# A minibinder for a Micrococcales deaminase-reductase domain protein

The site posed a problem of mixed chemistry. Aromatic and aliphatic side chains lay among loops rich in aspartate and glutamate, with a few basic residues between them, so a binder had to cover greasy surface without stranding charged groups away from water. The target was a bacterial bifunctional deaminase-reductase C-terminal domain-containing protein from Micrococcales, and the binder was a 65-residue chain with three helices. All structures and binding effects here were computed, and none was measured.

Target sequence: MSTVSAGFSVSLDGFVADEKDDISALYGWMVGAVQQDTELDDMEYTDQGKDANEARSAAFGAIVSGRRTFDLAKGWGGQHPLGVPVVILTHEVPTEWANDGKPFTFVTGGVAEAVAKAKEIAGDDTVAVCGPDVMRQCLEEGLLDEIGVDLVPTLLGKGVPFFAGEGPVQLEKVSADDADGVTHLRYRVVR

Starting binder: QREKVTKKEFKFLQKVIKKYRNGEKVTKKELKIAEEITEIMFALSKDLYFLEQLKIMFQAIKEEQ

Predicted starting complex, target first:
């Protein structure tokens, strides 16, 4: 049975993106102490990200994404960068993508149908929910099992909220691990 | 197996983001490096939303070329 999960880096005041797109605020914690003296444009900088993604993508069996993300990404050029099948929640199947053999499934019956389809695809693997809006819809329908948070020690003051739905939603702490000045939290959604 | 990105890599990605926001041209080589850094950071964070926000920007840059 698939676990349905969403995960984010979140500011202490509850935002998953700032309005200025300054990745330092939410993602600077990933920076190591080791300096490289080599210029990036002189490096043989190939396939390193792909190797890391291959190890990572084995954890997800399917992704549930919104139509807007799919459109703005232009279908990721025909394949999600993780190589994982994507279920797209939409009101209408886009004609240019219908029946073209790509690893995309379009669902028009709502988030519950999207999650059910993603579970069929994922088997026992995790279904990943992309973005705070799809997460909110999953919570409203009782479809989300787990939430992962990297709680970053910063205050953004404004931005894209982590949760803009109707609450309260009760959570049970599964784990908390401190590393790199960040608290890594996992929660189970209580129904 | 990488555990972190370097300061140089992170600053490079920030530079590409800033160039795009300012309407400055991002070269094909700069874009390729930025994409690699982003994929490493995703592998470290499991933050799918982060990955997809940056991939949207990279797609827009490709279309301008």

Each round made one or two substitutions in the best design so far, initially the starting binder, and was judged against it. Substitutions always refer to binder residues.

## Helices 2 and 3

Round 1 combined I33→K in helix 2 with L48→A in helix 3, a pair predicted to disfavor complex formation. Binder L48 had rested against the target's I63 and C130, both on strands, while I33 had only grazed target L40. The variant could not be placed on the target reliably, so its new contacts were unknown. Alanine would plausibly leave a gap where leucine had covered nonpolar surface, but the new lysine may also have contributed. Neither substitution was kept.

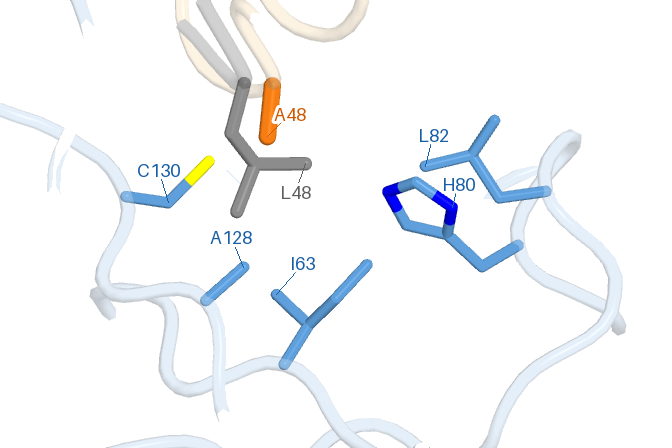
L48→A beside target I63, H80, L82, A128 and C130, with the old side chain gray, the new one orange and target residues blue. Here and below, any dashes link polar atoms that lie close in one sampled model; the text counts only contacts that most of the models share.

Round 2 evaluated E63→D, near the end of helix 3, and this binder was predicted to bind more strongly. The glutamate had lain against target K74, and the aspartate kept that contact while adding a salt bridge. The shorter side chain probably held its carboxylate in a better position for the lysine. Elsewhere, binder R2 left target Q48 and binder K8 lost its salt bridge to target E39. D63 was carried forward.

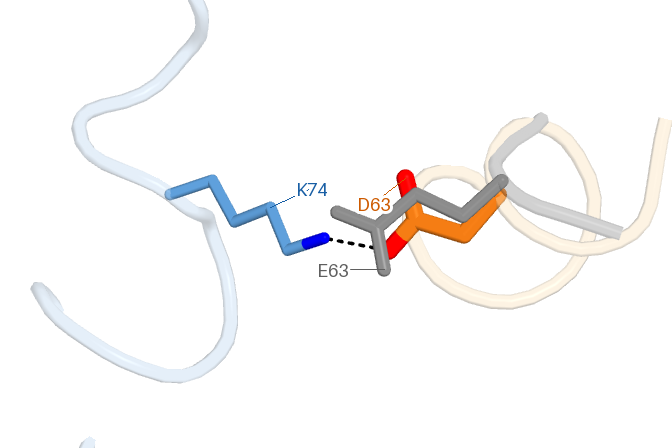
E63→D beside target K74.

In round 3, the variant with L44→I in helix 2 and K55→Q in helix 3 was modelled as an improved binder. L44 had only brushed target M30, whereas the isoleucine settled against both W29 and M30, suggesting that its branched shape suited this hydrophobic patch. Position 55 lay on target P81 before and after, though it no longer carried a charge. The gain came despite lost hydrogen bonds from binder D47 to target Y27 and from binder E52 to target W76. Both substitutions were kept, and their separate effects remained unknown.

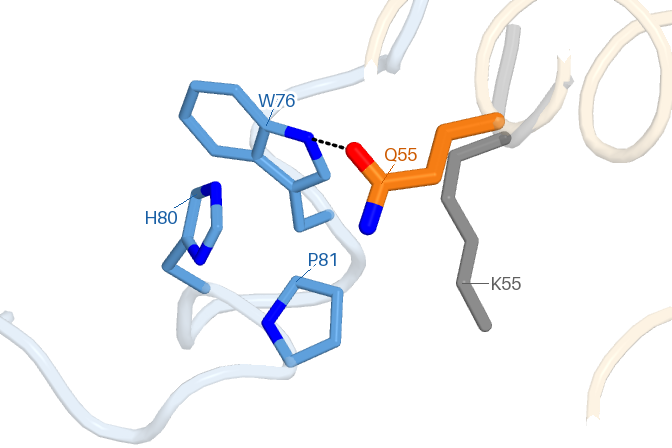
K55→Q beside target W76, H80 and P81.

## Helix 1 and the acidic loops

Round 4 introduced R21→Y in helix 1, with an unfavorable predicted effect on binding. The arginine had rested against target D21, and the tyrosine did the same while also hydrogen bonding to it. A few contacts formed elsewhere, and binder E9 left target Y45. These changes did not clearly explain the result, though removing a positive charge beside the target's D21 and D22 may have cost more than the hydrogen bond returned. R21 stayed.

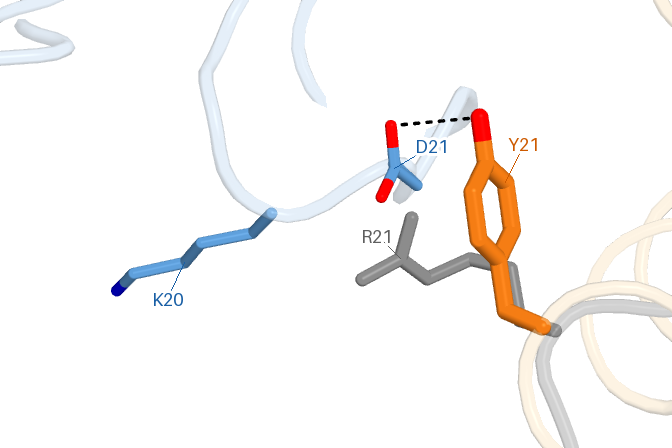
R21→Y beside target K20 and D21.

Round 5 paired K11→L in helix 1 with K29→N in helix 2, which likely left complex formation unaffected. K11 had no persistent partner, and the leucine only just reached target L40. K29 had skimmed target D41 and D42, and the asparagine made no lasting contact. Both positions seemed peripheral, and new contacts elsewhere, including a salt bridge from binder K15 to target D41, brought no net gain. The pair was not adopted.

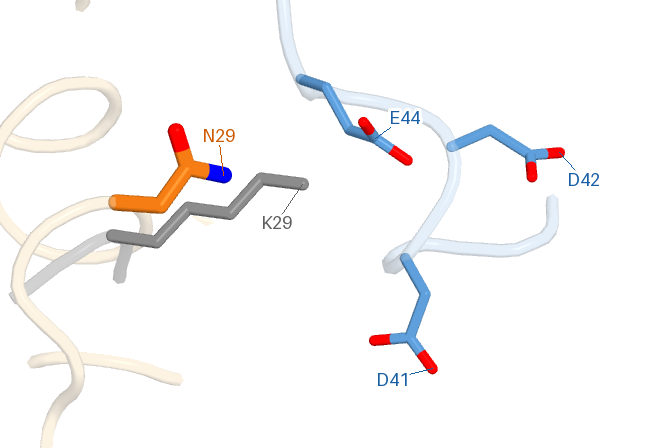
K29→N beside target D41, D42 and E44.

Round 6 tested Q14→Y in helix 1, and the variant was expected to bind about as strongly as the best design so far. The glutamine had lain against target I23, while the tyrosine lay against neighboring D22. This looked like an even exchange of contacts, with little benefit from the larger ring. Q14 was retained.

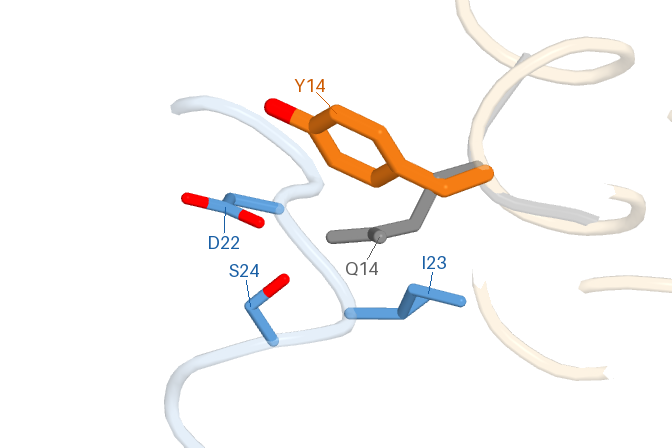
Q14→Y beside target D22, I23 and S24.

## Around the turn from helix 2 into helix 3

Round 7 made K7→L in helix 1 and D47→A in the loop before helix 3, and the predicted verdict was an impaired binder. Position 7 touched target V31 and Q35 with either side chain. Alanine at 47 still contacted target F8 but lost the aspartate's hydrogen bond to the backbone of target S9. Nearby, binder I44 and S45 lost contact with target W29, and binder K4 lost its hydrogen bond to that residue's backbone. Removing a polar anchor may have loosened this region, although a role for K7→L could not be excluded. Both substitutions were dropped.

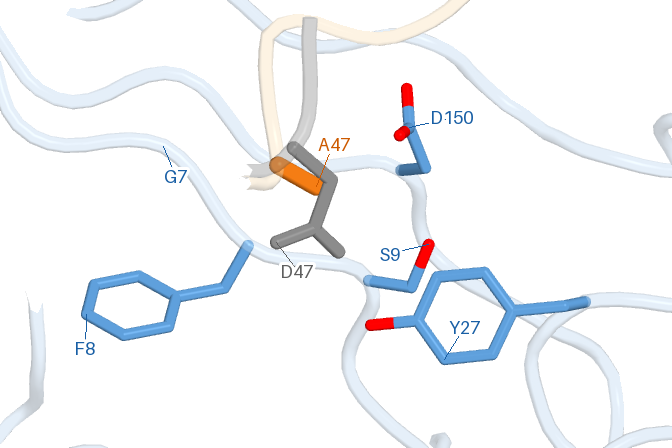
D47→A beside target G7, F8, S9, Y27 and D150.

Round 8 brought together Y49→Q and I56→L, both in helix 3, and the modelled effect was strongly unfavorable. The tyrosine had reached across the target's F8, V16, G131 and P132, but the glutamine touched only F8. At position 56, the contact moved from target T69 and L72 to L72 and A73. Losing the ring's broad nonpolar coverage was an obvious suspect, but this round alone could not apportion the damage. Neither change was kept.

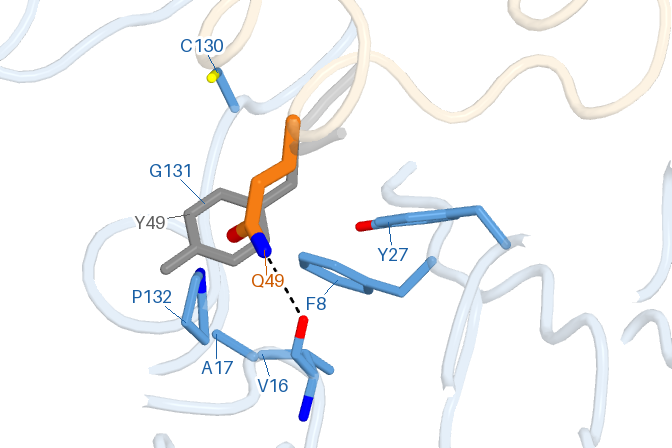
Y49→Q beside target F8, V16, A17, Y27, C130, G131 and P132.

Round 9 made Y49→Q by itself, and this likely disfavored complex formation. Again the glutamine held on to target F8 alone. New hydrogen bonds from binder E52 to target H80 and from binder Q53 to target D21 did not compensate, which suggested that this pocket needed the broad face of a ring more than a flexible amide. The drop was smaller than in round 8, so I56→L had probably added a cost of its own, at least alongside Q49. Y49 stayed.

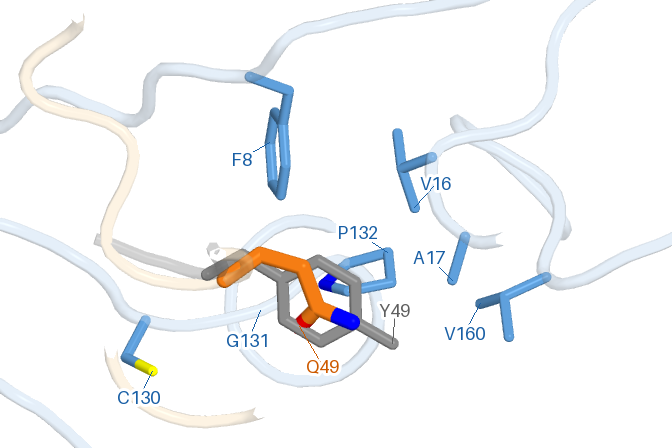
Y49→Q beside target F8, V16, A17, C130, G131, P132 and V160.

Round 10 evaluated E39→L with A43→D, both in helix 2, and this binder was predicted to bind more strongly than the best design so far. E39 had made only glancing contact with target K50 and P81, and A43 had no regular partner. Both new side chains met target R56, the leucine lying against it and the aspartate forming a salt bridge. That arrangement suits arginine, which has a hydrocarbon stem and a charged tip. Binder E52 also regained hydrogen bonds to target W76 and H80. The two substitutions were carried forward together, with neither tested alone.

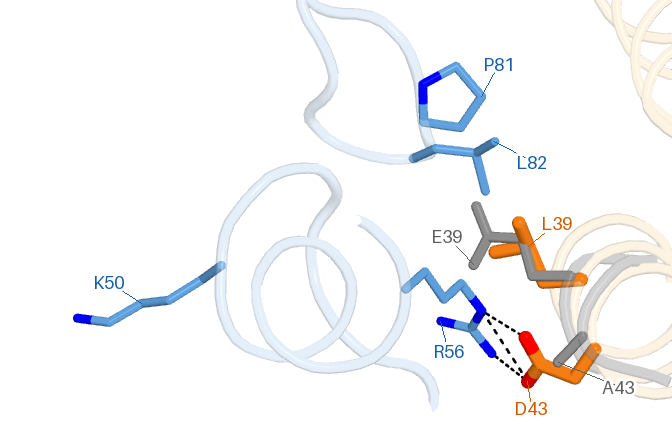
E39→L and A43→D beside target K50, R56, P81 and L82.

Round 11 returned to the loop with D47→E, which was modelled as an equivalent binder. The glutamate kept the contact with target F8 and the hydrogen bond to the S9 backbone, and added one to the S9 side chain. Its longer reach also brought it close to the target's negatively charged D150, so repulsion may have cancelled the extra bond. D47 was retained.

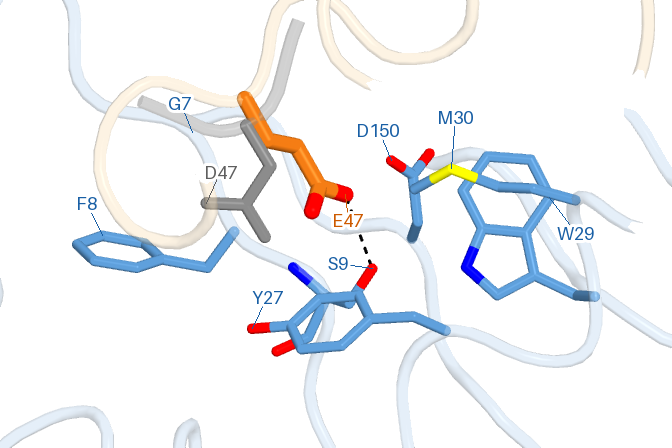
D47→E beside target G7, F8, S9, Y27, W29, M30 and D150.

Round 12 placed F50→I and E52→M in helix 3, an unfavorable combination in the prediction. The isoleucine kept the phenylalanine's contact with target Y27 and also reached I23, while binder F10 lost touch with target I23 and S24. The methionine lay among target T69, W76, H80 and C130 but lacked the glutamate's hydrogen bonds to W76 and H80. The lost polar bonds, the lost aromatic pairing with Y27, or both could have been responsible. The pair was discarded.

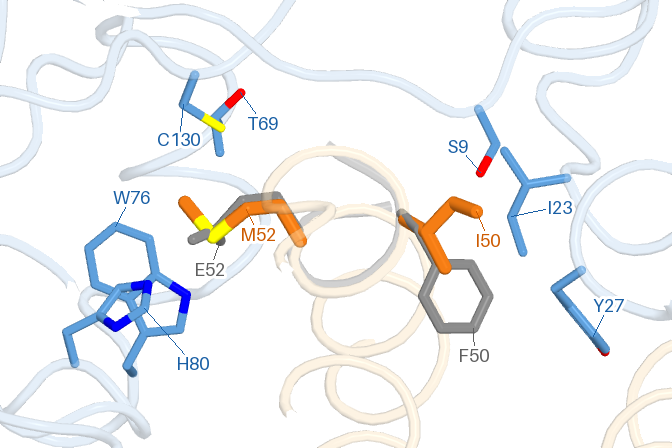
F50→I and E52→M beside target S9, I23, Y27, T69, W76, H80 and C130.

## The N-terminal loop and the target's W29–G32 stretch

Round 13 made V5→N in the binder's N-terminal loop, and it was predicted to disfavor complex formation strongly. The valine had lain against target M30 and V31, with backbone-to-backbone hydrogen bonds to M30 and G32. The asparagine held no lasting contact, neighboring K4 came away from target W29, M30 and V31, and the binder shifted on the target. Valine favors an extended backbone and offers a nonpolar side chain, so it probably held this segment in place for pairing. Helix 1 found new contacts, but they did not make up the loss, and V5 stayed.

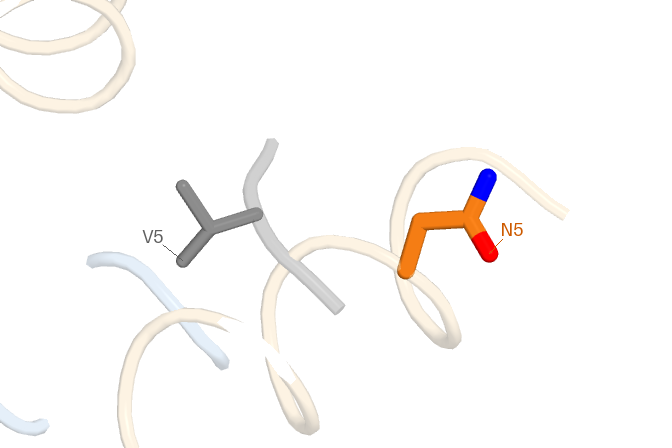
V5→N, with the old binder laid onto the new pose and no target residue near enough to be drawn.

Round 14 tested T6→S in the same loop with Q14→I in helix 1, and the variant was expected to bind about as well as the best design so far. Position 6 made only light contact near target V31 with either side chain, and the isoleucine touched target I23 as the glutamine had. Binder K4 lost some of its contacts without an evident penalty. Together with round 6, this suggested that position 14 was tolerant. Neither substitution was adopted.

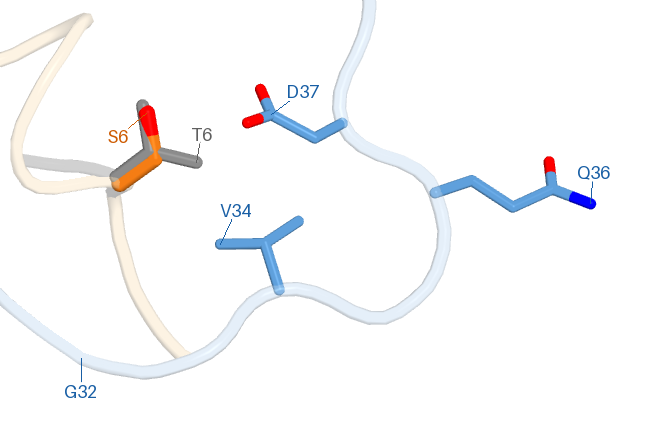
T6→S beside target G32, V34, Q36 and D37.

In round 15, the variant with S45→W in helix 2 and Q55→I in helix 3 was computed to be an impaired binder. Both positions kept their partners, target W29 and M30 for position 45 and target W76 and P81 for position 55. However, binder I44 lost contact with target W29, and binder K4 lost its hold on W29 and M30. The bulky tryptophan may have crowded its neighbors off this patch, though Q55→I could have shared the cost. Both were dropped.

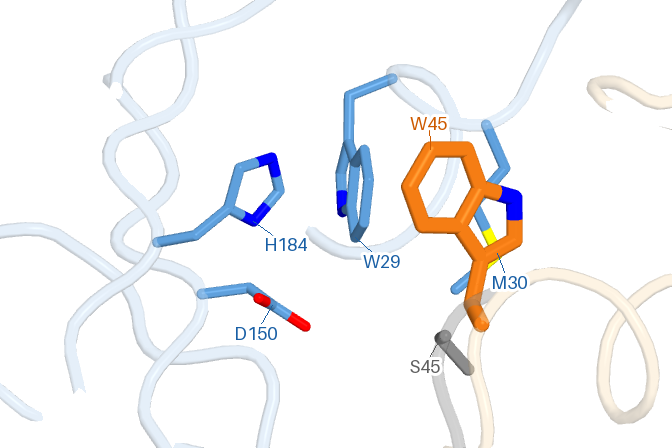
S45→W beside target W29, M30, D150 and H184.

## The whole interface

The best design overall came from round 10 and carried E39→L, A43→D, L44→I, K55→Q and E63→D. It was predicted to bind far better than the starting binder, and its interface was modelled with confidence.

Final binder: QREKVTKKEFKFLQKVIKKYRNGEKVTKKELKIAEEITLIMFDISKDLYFLEQLQIMFQAIKDEQ

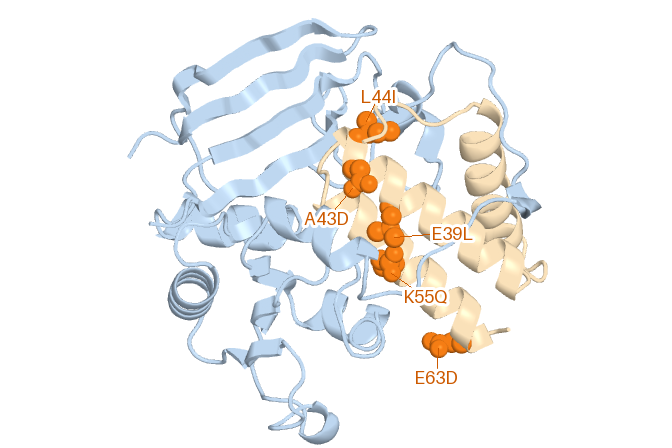
The final complex, with the target pale blue, the binder pale orange and the side chains that differ from the start shown as orange spheres.

The predictions favored a binder with nonpolar anchors and well-placed acids. Single substitutions gave the clearest support for valine at 5 along the target's M30–G32 stretch, tyrosine at 49 against target F8, V16, G131 and P132, and aspartate at 63 beside target K74. They also favored arginine over tyrosine at 21, next to the target's acidic loop.

Paired substitutions gave less direct support for leucine at 39 and aspartate at 43 around target R56, isoleucine at 44 and a small residue at 45 on target W29 and M30, and glutamine at 55 by target P81. The same caution applied to keeping binder L48, F50 and I56 for packing, E52 for hydrogen bonds to target W76 and H80, and an acid at 47 for the target's S9 backbone, where aspartate and glutamate served about equally. Binder positions 6, 11, 14 and 29 tolerated the changes tried.

The predictions argued against polar replacements for the anchors at 5 and 49 and, more tentatively, against trimming L48, adding bulk at 45, or replacing the hydrogen-bonding acids at 47 and 52 with nonpolar side chains.